A binder for this site has to cover exposed hydrophobic side chains on a largely helical surface while accommodating the many carboxylates around them, which are costly to take out of water without a polar partner. The target is a MIP18 family-like domain-containing protein from Actinomycetes, and the binder is a 63-residue minibinder that meets it with two helices.

Target sequence: MTENNPTDNVQRQRPENQTPEREALAFDVLEYMHDVIDPELGINVVDLGLVYDVWVEDRDGEDVAVINMTLTSPACPLTDVIEDQTQAALVGNGIVDKMDLEWVWLPPWGHHMITEDGREQLRALGFAV

Starting binder: RRERIREFFEYQLERLRRRYGPDLPREFYARRILEYYYWKYGDDDPEGFFILSEFVREFLRSQ

The predicted pose of the binder on its target:
Amino acid sequence: MTENNPTDNVQRQRPENQTPEREALAFDVLEYMHDVIDPELGINVVDLGLVYDVWVEDRDGEDVAVINMTLTSPACPLTDVIEDQTQAALVGNGIVDKMDLEWVWLPPWGHHMITEDGREQLRALGFAV
Amino acid sequence: RRERIREFFEYQLERLRRRYGPDLPREFYARRILEYYYWKYGDDDPEGFFILSEFVREFLRSQ
Repeated sequence: MTENNPTDNVQRQRPENQTPEREALAFDVLEYMHDVIDPELGINVVDLGLVYDVWVEDRDGEDVAVINMTLTSPACPLTDVIEDQTQAALVGNGIVDKMDLEWVWLPPWGHHMITEDGREQLRALGFAV
Repeated sequence: RRERIREFFEYQLERLRRRYGPDLPREFYARRILEYYYWKYGDDDPEGFFILSEFVREFLRSQ
């Protein structure tokens, strides 16, 4: 297992010294990620605890949203649907020029990552959370 | 430190109200503000999170 080595894990980390403007965009990105819905559950990916981090980078004069995101199951076939929704939510609404969604697996997802709003919705569907 | 936390609370509340208007329950704004603080600081600022929780409780009581 490759510990704490960002280059081996392909997981990029949020820069420590974000400008106030990029930080404000990152808050907007995180807010608009609430429009991205897990199509099996009908619950947004932020409330399911699937969004591990977001930030904004300047790449060749464009604002690029970077999203570190996971899935509850490695067999989940929904990556394309979630990527399409994320594109629409962020680029389609003009929040950023491009998005770069990184599928990450560390730390492993667990039920403790679900928000209280997500737990309420899961309980309404009959899950014990 | 407390002044910084108050500024964060007010900043996020204004952003959220600008987007969603004044009519949503205060609990909606409170939960989202706590979420954003955790996004920014993670587990690295438990004292700041406690202070923010005090502002949140005051906000919820004043409805």

All structures and effects described here are computed predictions, judged at the interface, and none is measured. Each mutant is compared with the parent sequence, meaning the best design up to that point.

## Mutant 1: R32Q

The verdict on R32Q is reduced predicted binding. In the binder's second helix, R32 forms a salt bridge with target E31 and both hydrogen-bonds to and rests against target H34. Glutamine is shorter and neutral, so it probably cannot do both jobs, although the mutant has no reliable pose to inspect.

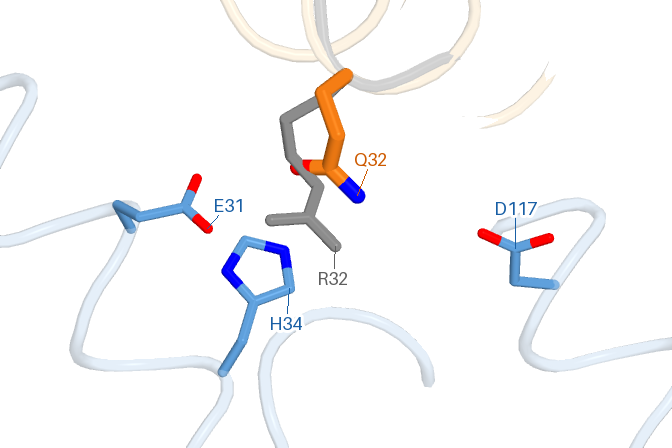
R32Q, overlaid on the parent's pose near target E31, H34 and D117, with the old side chain gray, the new one orange and target residues blue. Throughout, dashed lines are the polar contacts of just the one model drawn; the text follows the consensus of the predictions, so the two can differ.

## Mutant 2: R15W

The R15W mutant's modelled grip on the target is looser than before. The change removes a salt bridge from the first helix to target D28. With the mutant's placement uncertain, we cannot separate the loss of charge from the difficulty of fitting a bulky indole.

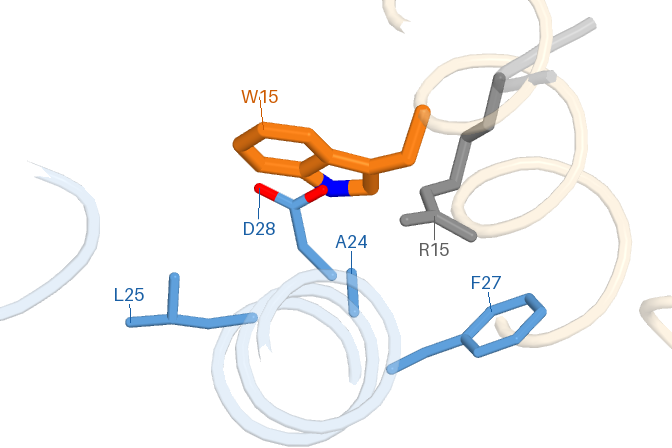
R15W beside target A24, L25, F27 and D28.

## Mutant 3: R19V

R19V comes out as a large predicted loss. Binder R19, in the first helix, lies against target E31 and Y32 and pairs with D35. No dependable pose emerges, but a short, branched valine presumably lacks both the reach and the charge for that role.

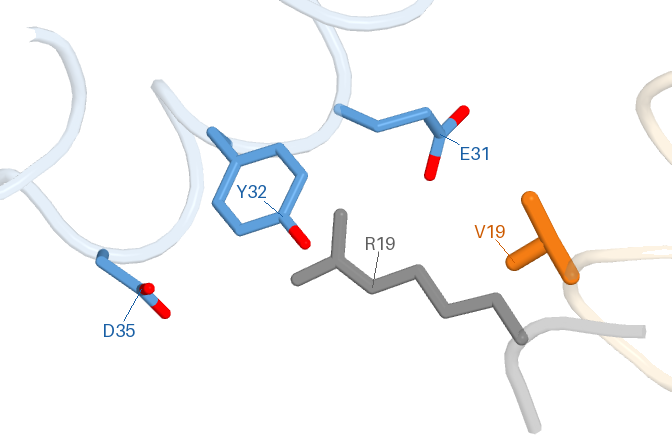
R19V with target E31, Y32 and D35.

## Mutant 4: E35I

Once E35I is made, the computed interaction is undermined. Binder E35, in the second helix, sits near target D47, so removing a like charge might seem helpful. The contacts do not explain the loss, and the isoleucine cannot be placed with confidence.

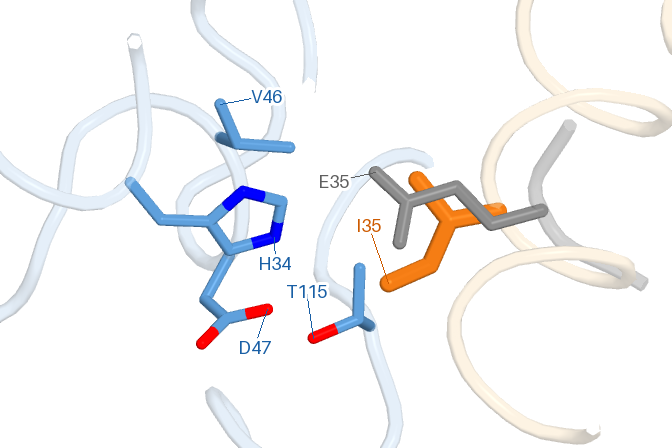
E35I near target H34, V46, D47 and T115.

## Mutant 5: R19H

For R19H, the prediction is reduced binding. Histidine is shorter than arginine and mostly neutral, making it a doubtful partner for target D35. The bound geometry is unresolved, but both replacements suggest a need for a long cation here.

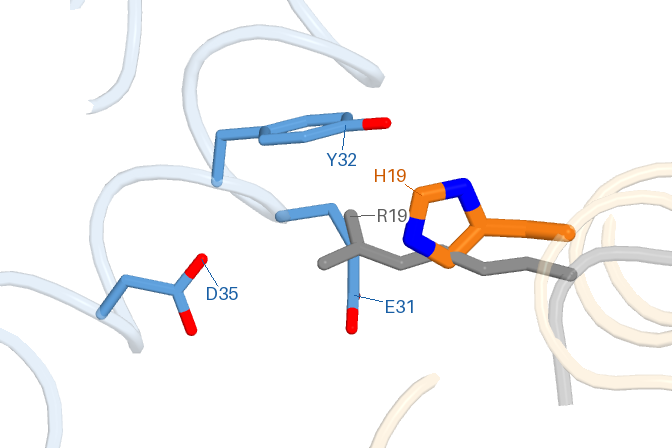
R19H with target E31, Y32 and D35.

## Mutant 6: R32L

The R32L mutant is predicted to hold the target far more loosely. Leucine can supply neither the salt bridge to target E31 nor the hydrogen bond to H34. That is a plausible cause, though no trustworthy pose confirms it, and the starting design remains the parent sequence.

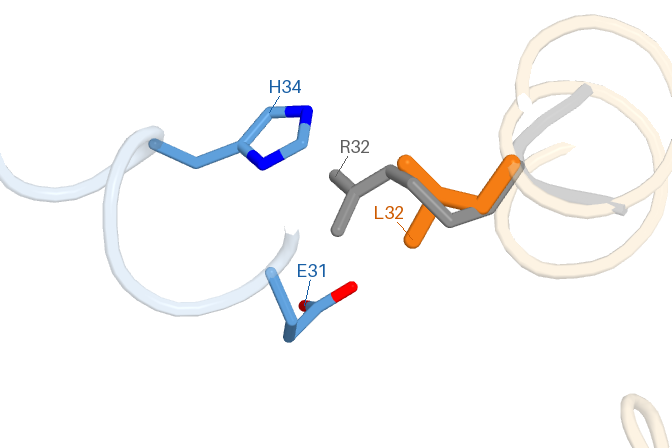
R32L, overlaid on the parent's pose beside target E31 and H34.

## Mutant 7: K40R

K40R registers as a predicted gain and is carried forward. The lysine, in the second helix, touches and pairs with target E23. Arginine instead bridges to target D53, hydrogen-bonds to the V54 backbone and lies against F27 and R14, despite the latter's positive charge. Its guanidinium can engage several acceptors at once, which may be the advantage.

The whole binder also shifts. Its R4 and E7 reach target P20 and its F8 reaches E23, while its Y11, R31 and R32 lose their packing against target F27, D117 and H34, respectively.

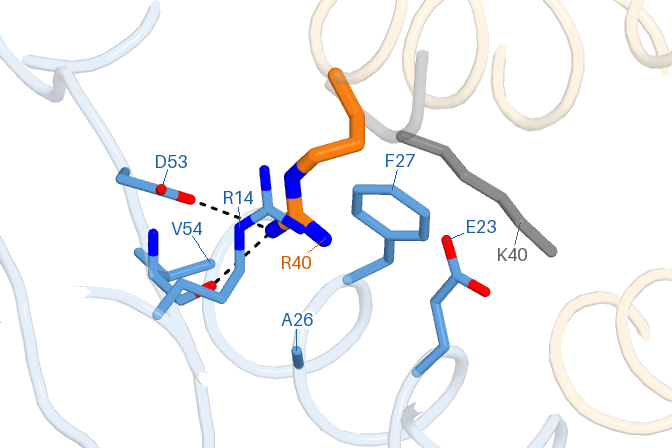
K40R among target R14, E23, F27, D53 and V54.

## Mutant 8: R40W

With R40W in place, the modelled interaction is weakened. Tryptophan cannot reproduce arginine's salt bridge to target D53, and its rigid ring may suit the V54 backbone less well. This remains inference, since the complex has no well-defined arrangement.

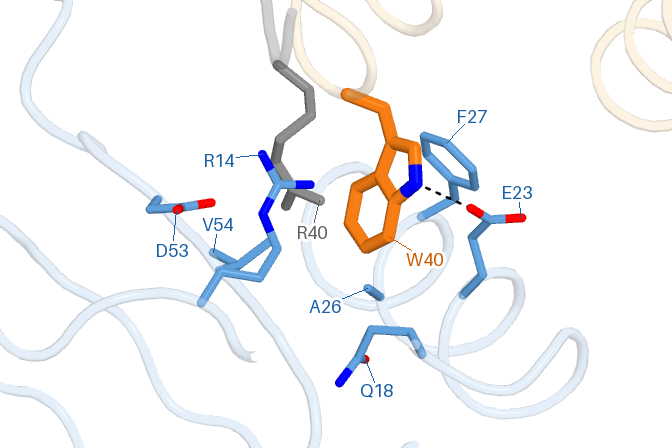
R40W near target R14, E23, F27, D53 and V54.

## Mutant 9: R40F

The computed verdict on R40F is reduced binding. The ring nestles against target R14, A26, F27, L30 and V54, but gives up the salt bridge and backbone hydrogen bond. The binder moves, bringing its R15 onto target F27 and its R32 back against H34, while the first helix loses its contacts with P20 and E23. Hydrophobic packing apparently does not repay those losses.

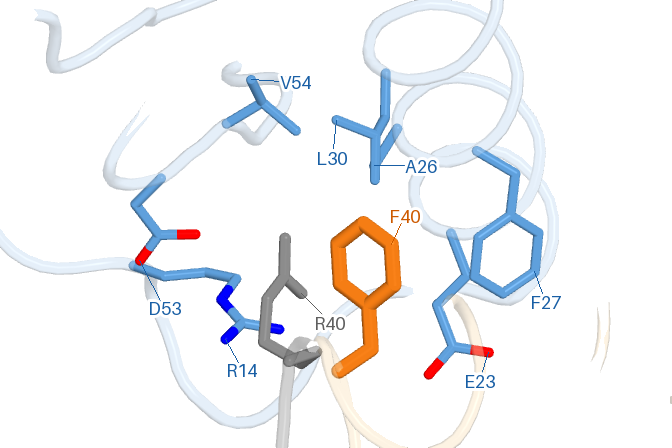
R40F among target R14, A26, F27, L30, D53 and V54.

## Mutant 10: R15Y+Y38R

The predicted grip of R15Y+Y38R is far tighter, and both changes enter the parent sequence. Binder R15 had been lying against target L25 and D28 and pairing with the latter. Tyrosine loses the salt bridge, keeps that packing and adds target A24, which binder Y11 releases. Position 38, in the second helix, makes no persistent target contact with either side chain. A ring laid along the target helix is an attractive explanation, but neither change is tested alone.

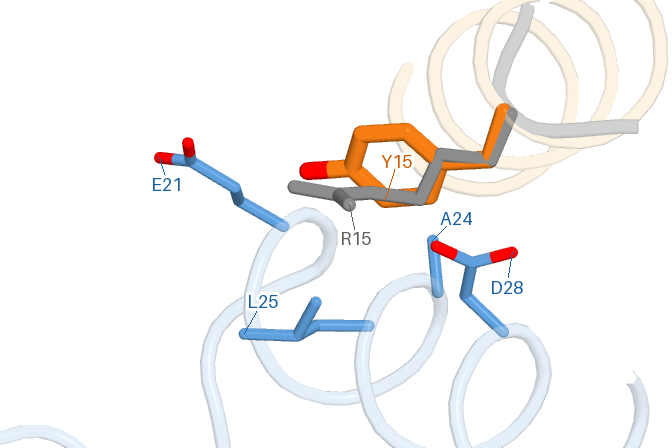
R15Y beside target E21, A24, L25 and D28.

## Mutant 11: L16H

L16H is evaluated as a predicted loss. The leucine, in the first helix, rests on target E31, whereas histidine contacts F27 and D28 in a displaced pose. Binder Q12 gains target A24 and binder R19 pairs with D28, but binder R4 and E7 leave P20, and R4 loses a hydrogen bond to the target Q18 backbone. The polar ring may seat the helix less favorably.

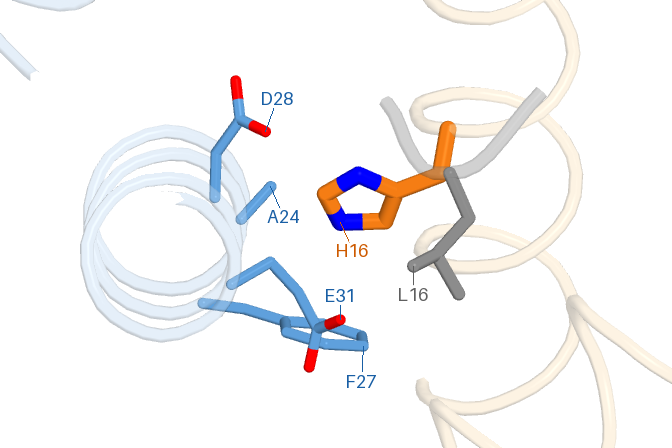
L16H near target A24, F27, D28 and E31.

## Mutant 12: Y15N

Once Y15N is made, the predicted interaction is severely undermined. Asparagine hydrogen-bonds to the backbone of target A24 and still touches D28, but loses tyrosine's packing against A24 and L25. Binder Y11 returns to A24, and binder R19 loses a salt bridge to target E31. Because binder R38 is retained, this argues that the tyrosine matters, probably for the surface it covers.

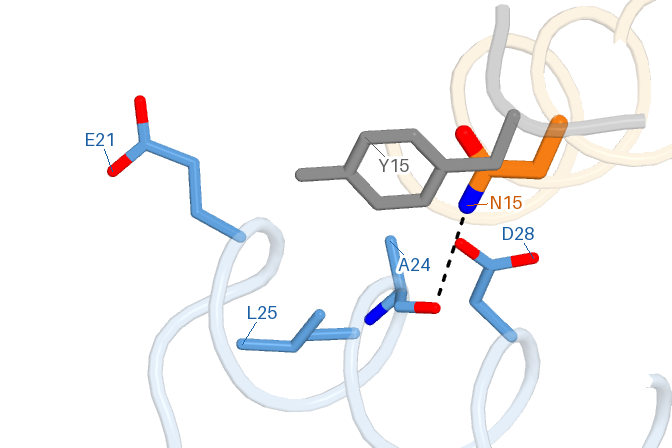
Y15N beside target E21, A24, L25 and D28.

## Mutant 13: W39Y+R40Y

The verdict on W39Y+R40Y is greatly reduced predicted binding. In the parent sequence, second-helix W39 contacts target F27, L30, Y52 and D53, while R40 engages D53 and the V54 backbone. The mutant yields no convincing pose. Either the smaller ring at 39 or the lost charge at 40 could be responsible, or both.

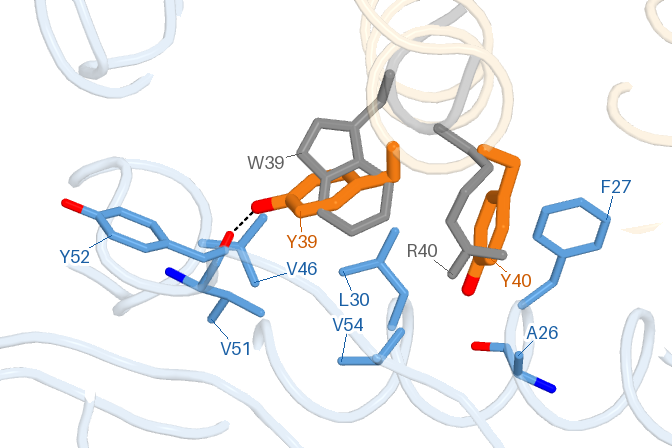
W39Y+R40Y near target A26, F27, L30, Y52 and V54.

## Mutant 14: R4E

The R4E mutant's modelled hold is tighter, and it becomes the parent sequence. Near the start of the first helix, glutamate keeps arginine's contact with target P20 but loses the hydrogen bond to the Q18 backbone. Elsewhere, binder Y11 gains target A24, binder L16 gains F27, and binder R19 trades its E31 salt bridge for a hydrogen bond to that residue's backbone. Binder F8 and Y20 lose packing against target F27 and E31, respectively. The benefit may lie in this redistribution, since no single contact accounts for it.

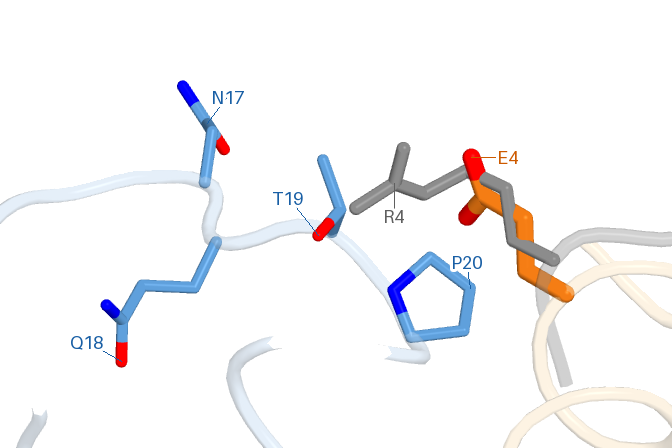
R4E beside target N17, Q18, T19 and P20.

## Mutant 15: E7A+R32L

E7A+R32L comes out as a large computed loss, with no settled binding geometry. E7A shortens a first-helix side chain that touches target P20, and R32L removes the polar partner of target E31 and H34. R32L alone is very damaging in the starting design, making it the likelier cause, while the effect of E7A is unknown.

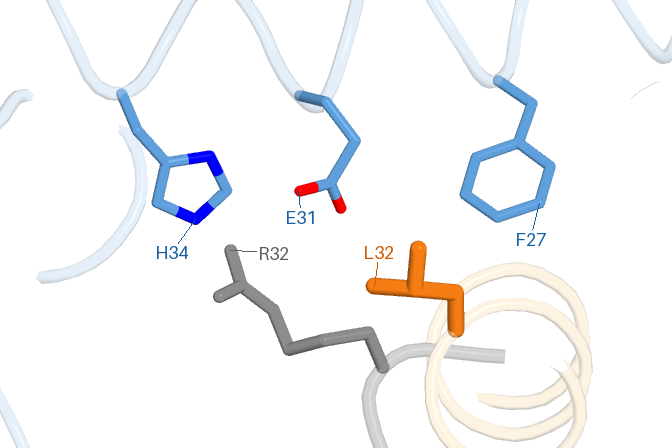
R32L with target F27, E31 and H34.

## Mutant 16: E4M+E7L

With E4M+E7L in place, the predicted interaction is greatly weakened. Both new side chains touch target P20, as the glutamates do, and binder R40 even regains its bonds to target D53 and the V54 backbone. The contacts therefore do not explain the result, although this end of the helix may prefer charged side chains.

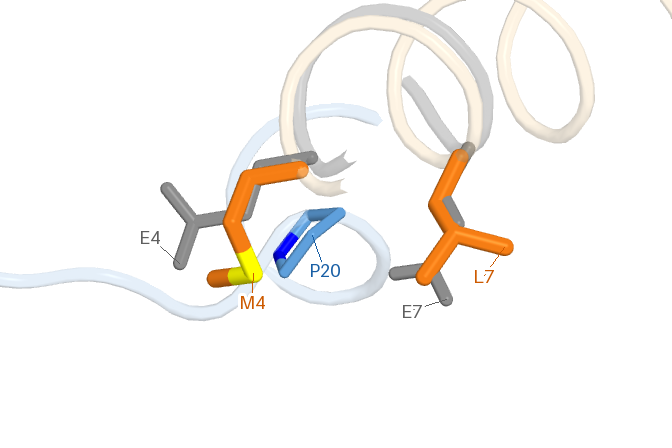
E4M+E7L beside target P20.

## The resulting design

The best design is mutant 14, which carries R4E+R15Y+Y38R+K40R and is predicted to bind far better than the start, with a confidently modelled interface.

Final binder: RREEIREFFEYQLEYLRRRYGPDLPREFYARRILEYYRWRYGDDDPEGFFILSEFVREFLRSQ

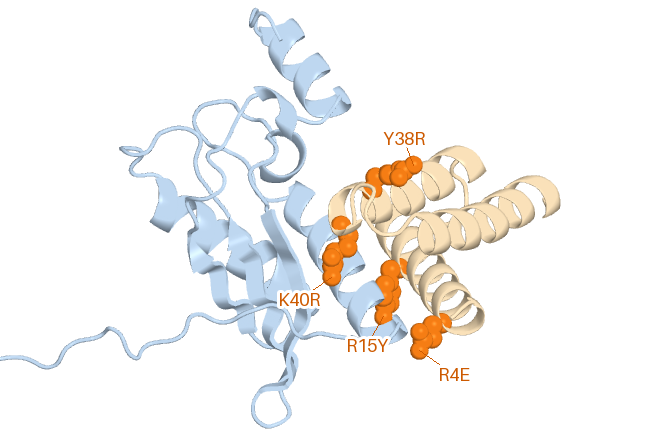
The final complex, with the target pale blue, the binder pale orange and the side chains changed by R4E+R15Y+Y38R+K40R as orange spheres.

The predictions favor aromatic and aliphatic side chains over the target's hydrophobic surface. Binder F8, Y11 and Y15 gather around target A24, binder L16 and Y36 cover F27, and binder W39 lies against L30 and V51 through V54. At position 15 they favor tyrosine, introduced together with R38, while asparagine and tryptophan each fare worse than their parents. Leucine is preferred to histidine at 16.

Around that core, they favor long cations: binder R19 for target D35, and binder R32 for E31 and H34. Arginine is also preferred at 40, although its acidic partner varies and is target E23 in the final model. Glutamates are favored at binder positions 4 and 7, taken together, and at 35. The changes to avoid, on these predictions, are shortening or neutralizing the arginines at 19 and 32, putting an aromatic ring at 40, and making those glutamates hydrophobic.